Nanobody designs against a Bacteroidales DUF4783 domain

The binder, a nanobody, covered a surface made mostly of strands on a DUF4783 domain-containing protein from Bacteroidales. Aromatic and aliphatic side chains lay there among charged and polar ones. Every structure and binding effect described here was computed, not measured.

Target sequence: MYNFLKITCLLLPLLVCGRLSAQSQNPERLDVFTPISKYIVSGDAECLSAWFDENLDLSVIAQEGNASRNQAKRIIKAFFSSYTPRDFTITHTAEKANMKYALGNLSAGGENFTVTIFITTKGDGYKIQQFKIEKM

Starting nanobody: QVQLVESGGGLVQAGGSLRLSCGASGTIHNIIFMGWYRQASGKQRELVASILSDGSMKYADSVKGRFTISRDNAKNTVYLQMNSLKPEDTAVYYCKAEELRGYRINSYWGQGTQVTVSS

Co-folded model of the target and the binder:
Amino acid sequence: MYNFLKITCLLLPLLVCGRLSAQSQNPERLDVFTPISKYIVSGDAECLSAWFDENLDLSVIAQEGNASRNQAKRIIKAFFSSYTPRDFTITHTAEKANMKYALGNLSAGGENFTVTIFITTKGDGYKIQQFKIEKM
Amino acid sequence: QVQLVESGGGLVQAGGSLRLSCGASGTIHNIIFMGWYRQASGKQRELVASILSDGSMKYADSVKGRFTISRDNAKNTVYLQMNSLKPEDTAVYYCKAEELRGYRINSYWGQGTQVTVSS
Repeated sequence: MYNFLKITCLLLPLLVCGRLSAQSQNPERLDVFTPISKYIVSGDAECLSAWFDENLDLSVIAQEGNASRNQAKRIIKAFFSSYTPRDFTITHTAEKANMKYALGNLSAGGENFTVTIFITTKGDGYKIQQFKIEKM
Repeated sequence: QVQLVESGGGLVQAGGSLRLSCGASGTIHNIIFMGWYRQASGKQRELVASILSDGSMKYADSVKGRFTISRDNAKNTVYLQMNSLKPEDTAVYYCKAEELRGYRINSYWGQGTQVTVSS
């Protein structure tokens, strides 16, 4: 009987990775970047990719192009394997209508990177339309 | 096609001042971020100062109280006033702008301007 409760509690973290920013009180003040930042600093390409649109503009160390969510996940996973994240701090945000922008600093694998994240409202929530990692 | 152009760099003695300017060679419509970065020889590029479209500003701890960022909205030009310069401020200074155009962010970098502070 308690085994179902324990299993349910253990599964909640996995469900949360697919259901971000449920606590928003104001659309203009929705903090989608807190959960995204957590997945970046933990190197969690699986949970990060749940924020990707079906197709997005992806740029990783000058390798750029439009990518499917699954292609982007594989590229980002390879990046996190090569450059293990240590710290990620969002330094700037901007919002306009249904769009959100963030610029952040990533320390990974002994290198520093600038990360650009651009999000729009699409159908059932916010989705990343552009994701860029530039070496500093 | 748009290119940022920095100017105002040069050689100055410690304790001196310089004013950097960054302008665009073309039209940028909706700039949401403008910032100054610097790269000292053998080091990685770092953010020095930035200004957002709402006017909020940020500075690296190493330059607070000495450097001032400002923007002329009519000209879409950003300035960096650098006072009380130290030899440690010697670097190539780069301007960055991010433009929101439709549903896309376009990023622009300048070519850089050298600042050298002699002791």

Residues are numbered sequentially along each chain, not by an antibody scheme. Each design was compared with the template, the best design up to that point.

1. The F33L/I105P variant's predicted affinity for the target decreased sharply. In the template, Phe33 of CDR1 lay against the target's His92 and Leu103. Ile105 of CDR3 rested on target Tyr101 and Phe118, and its backbone hydrogen-bonded to Gln130. The variant could not be placed reliably, and neither mutation could be blamed individually from this design.

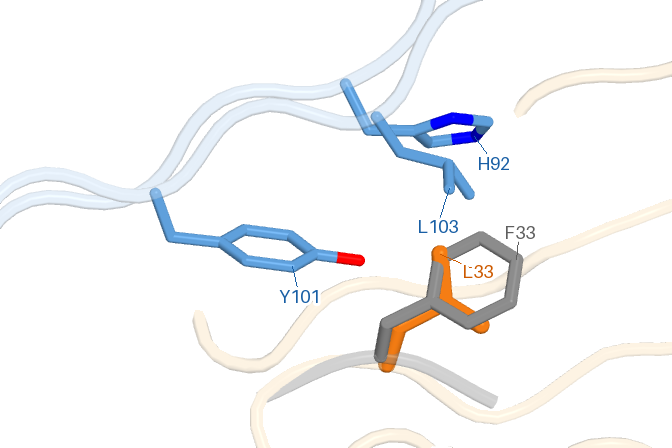
F33L near target His92, Tyr101 and Leu103, with the variant laid onto the template's pose (old side chain gray, new orange, target residues blue). Dashes in these pictures mark polar contacts in a single prediction; the discussion ignores those that don't recur across predictions.

2. Relative to the template, Y103A made a roughly equivalent predicted binder. Tyr103 in CDR3 had leaned on the target's Met99, whereas alanine only grazed target Phe118. Elsewhere, binder Asn30 gained a hydrogen bond to target Lys96. The ring appeared dispensable, but the template was kept.

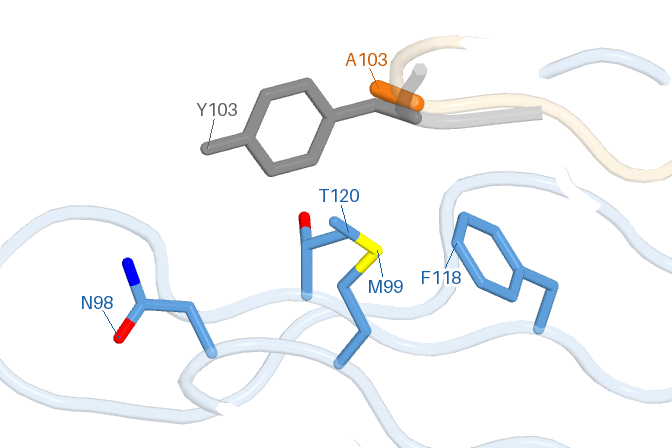
Y103A beside target Met99, Phe118 and Thr120.

3. Given Y103F, the binder was expected to bind far worse. Tyrosine's contact with target Met99 gave way to a model with no dependable placement. The contacts did not explain why removing a hydroxyl cost so much when removing the whole ring had not.

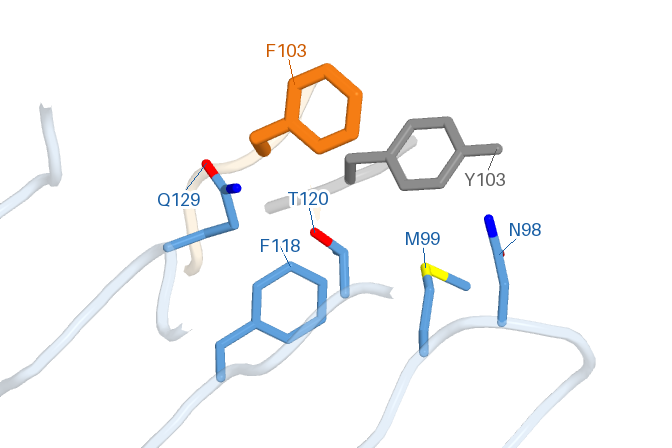
Y103F beside target Met99, Phe118 and Gln129.

4. K58N weakened predicted binding. Lys58 in CDR2 had hydrogen-bonded to the backbone of target Thr91. With asparagine the binder shifted, bringing this position against target Met136, while binder Phe33 lost His92 and binder Tyr103 lost Met99. Lysine's long reach may have helped hold the original orientation.

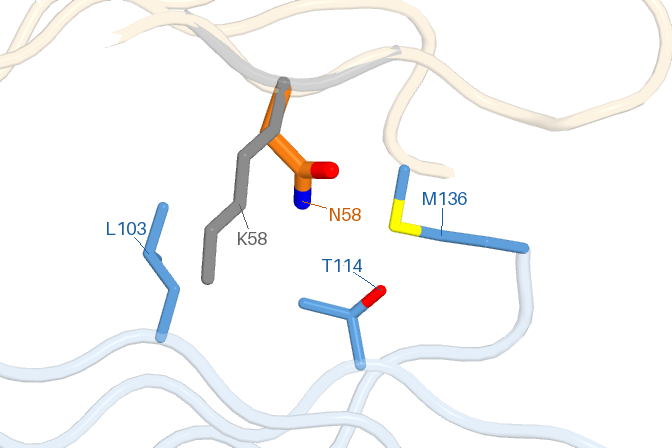
K58N near target Leu103, Thr114 and Met136, with the old binder laid onto the new pose.

5. Benchmarked against the template, Y103M ranked about equally for predicted binding. Methionine lay against target Thr120 in place of tyrosine's partner Met99, and binder Asn30 again gained a hydrogen bond to target Lys96. The Met99 contact seemed replaceable, and the template stayed unchanged.

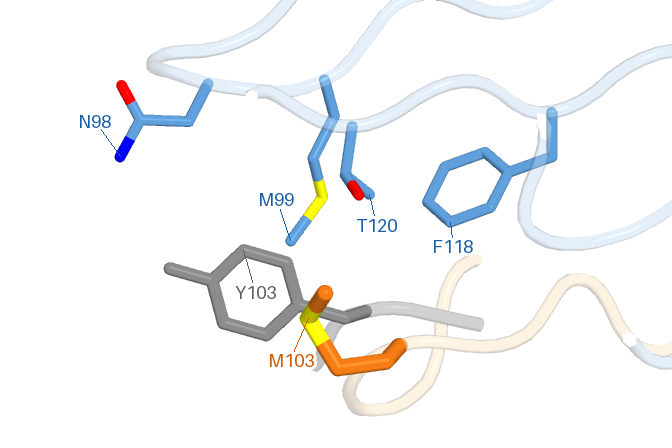
Y103M beside target Met99, Phe118 and Thr120.

6. G102M, in the binder's CDR3, greatly weakened modelled binding. Glycine had only brushed target Met99, and the methionine variant found no trustworthy position on the target. So slight an original contact did not account for the loss.

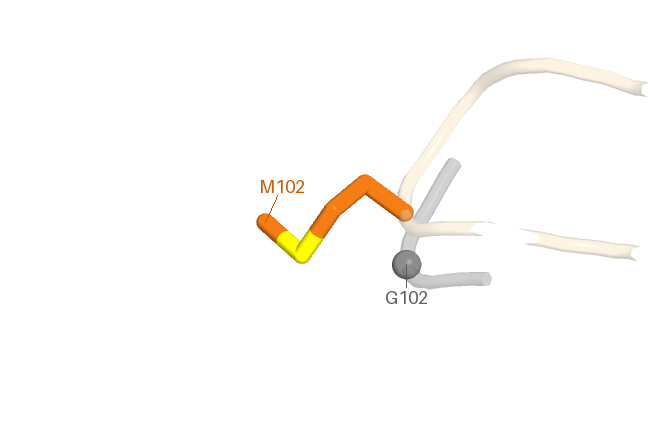
G102M, with no target residue close enough to be drawn.

7. The I105T variant's computed affinity dropped steeply. Isoleucine had lain against target Tyr101 and Phe118, with a backbone hydrogen bond to Gln130, but threonine yielded no reliable complex. A smaller, more polar side chain was probably a poor partner for the two aromatic rings.

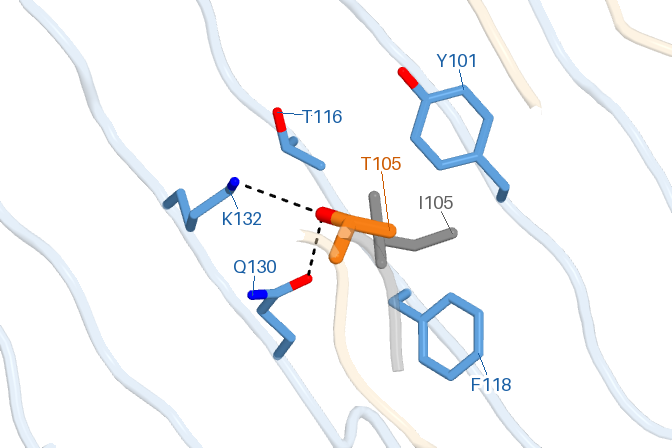
I105T among target Tyr101, Thr116, Phe118 and Gln130.

8. F33L alone made a far poorer predicted binder than the template. Leucine still touched target His92 and Leu103, as phenylalanine had, but binder Lys58 lost its hydrogen bond to the Thr91 backbone. The broad, flat ring may have seated this part of the binder in a way that a branched chain could not.

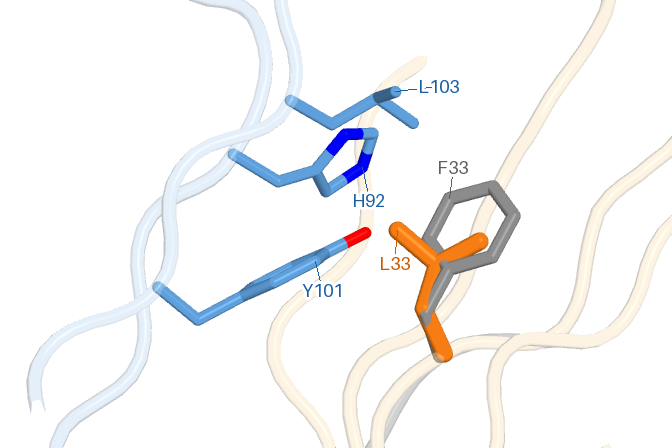
F33L against target His92, Tyr101 and Leu103.

9. With N30E/Y103R, the binder was expected to bind better. Asn30 in CDR1 had scarcely reached target Lys96, whereas glutamate lay against it and formed a salt bridge. Arg103 traded tyrosine's contact with target Met99 for one with Thr120. The new charge pair was a plausible source of the gain, though neither mutation was tested alone. This design became the template.

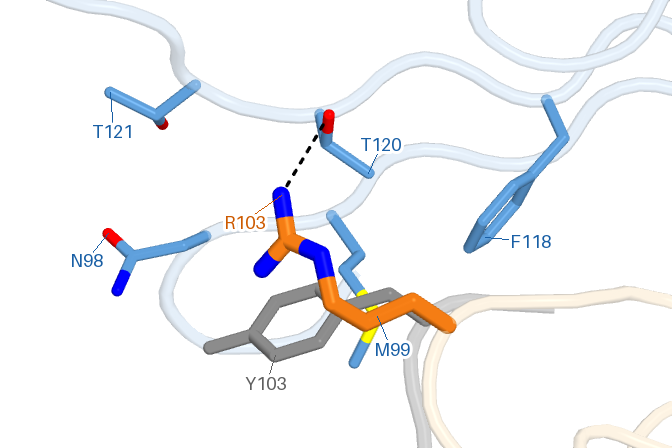
Y103R, one of the two mutations, beside target Met99, Phe118 and Thr120.

10. I105W severely weakened predicted binding. Tryptophan kept isoleucine's contacts with target Tyr101 and Phe118 and the backbone bond to Gln130. However, binder Leu100 came away from Phe118, and binder Arg104 no longer lay against Gln130. The bulky indole probably displaced its neighbours, which, with the threonine result, suggested a site selective for both size and hydrophobicity.

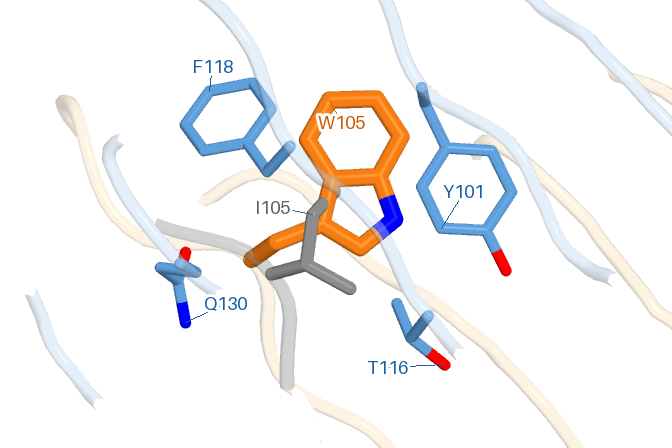
I105W among target Tyr101, Thr116, Phe118 and Gln130.

11. Against the template, I32L ranked higher for predicted binding. Both side chains at this CDR1 position rested on target Tyr101, but with leucine, binder Glu98 gained a hydrogen bond to target Thr116. Moving the branch point away from the backbone may have let nearby residues settle better. Leu32 was carried forward.

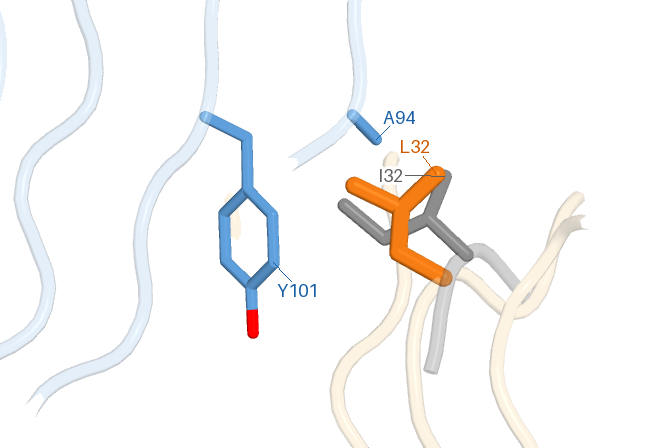
I32L beside target Ala94 and Tyr101.

12. G102R, in CDR3, left modelled binding about as it was, and was not adopted. Glycine's faint touch on target Met99 disappeared, and arginine found no consistent partner. Glycine was therefore not essential here, and the contrast with methionine, tried on an earlier template, remained unexplained.

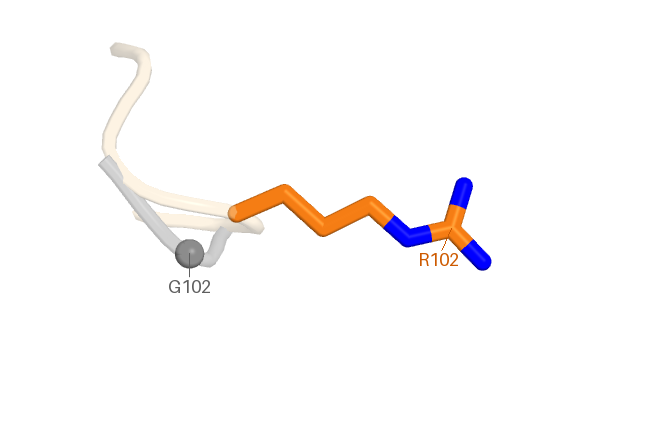
G102R, with no target residue near enough to be shown.

13. The L32I/S53D variant's predicted affinity decreased. Ser53 in CDR2 had only skimmed target Ala94, while aspartate formed a salt bridge with target Lys96. Binder Gln44 also gained a hydrogen bond to Glu111. The restored Ile32 still touched target Tyr101, but binder Glu98 lost its bond to Thr116. Since this undid the gainful change of design 11, the reversion probably contributed to the decline, and aspartate's own effect was unclear.

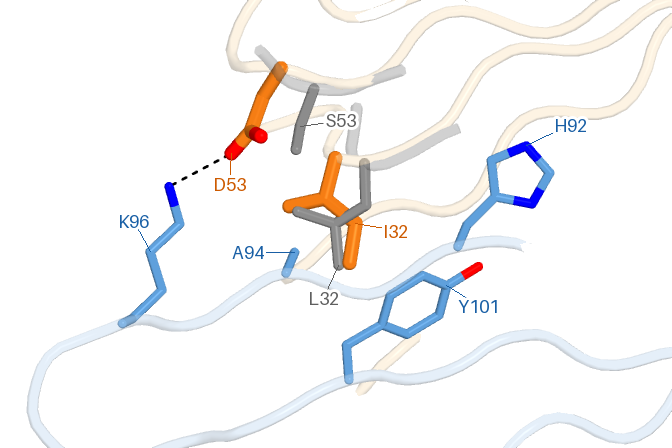
L32I/S53D near target His92, Ala94, Lys96 and Tyr101.

14. Relative to the template, L52G made a better predicted binder. Leu52 in CDR2 had pressed against target His92, which glycine hardly reached. Binder Leu32 gained a contact with target Ala94, while framework Gln44 lost a hydrogen bond and packing with target Asn112. Removing the side chain may have relieved crowding and let CDR1 sit closer. This design became the template.

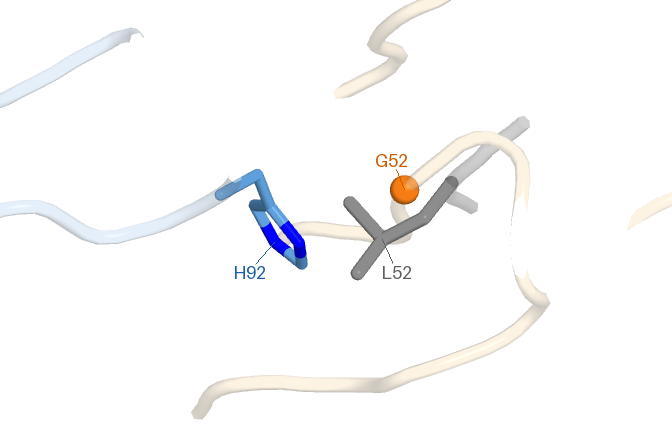
L52G next to target His92.

15. Given S53E, the binder was expected to bind about as well as before. Serine had made glancing contact with target Thr93 and Ala94. Glutamate lay on Ala94 and formed a salt bridge with target Lys96, but binder Leu32 lost its own Ala94 contact. The exchange may have cancelled out, and Ser53 was kept.

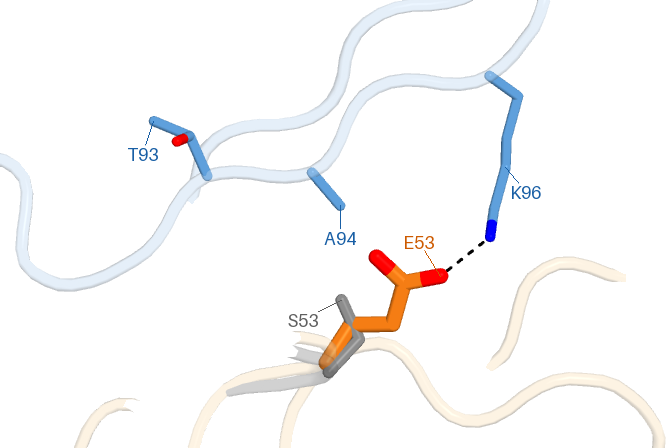
S53E beside target Thr93, Ala94 and Lys96.

The best design overall was design 14, carrying N30E/I32L/L52G/Y103R. Its predicted binding was far better than that of the starting nanobody, and its interface was modelled with confidence.

Final nanobody: QVQLVESGGGLVQAGGSLRLSCGASGTIHEILFMGWYRQASGKQRELVASIGSDGSMKYADSVKGRFTISRDNAKNTVYLQMNSLKPEDTAVYYCKAEELRGRRINSYWGQGTQVTVSS

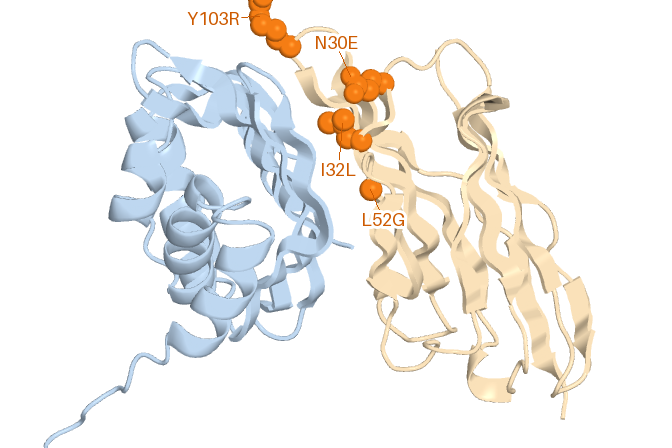
The final complex, with the target pale blue, the binder pale orange and the side chains that differ from the start as orange spheres.

The predictions favored a closely fitted hydrophobic centre. It comprised binder Phe33 against target His92 and Leu103, Leu32 against Ala94 and Tyr101, and Ile105 against Tyr101, Thr116 and Phe118, with binder Leu100 also covering Met99 and Phe118. Position 33 preferred its aromatic ring, 32 leucine over isoleucine, 105 a medium aliphatic side chain, and 52 glycine over leucine.

Around that centre, they favored the long Lys58 reaching the target's Thr91 backbone and, as a pair, Glu30 facing target Lys96 with arginine at binder position 103. The final model also paired binder Lys96 with target Glu134, Arg104 with Asp57, and Glu98 with Tyr101 and Thr116, although these positions were never varied.

The predictions argued against leucine at binder position 33, asparagine at 58, methionine at 102, phenylalanine at 103, and threonine or tryptophan at 105. Neither design that added a salt bridge to target Lys96 from binder position 53 improved predicted binding.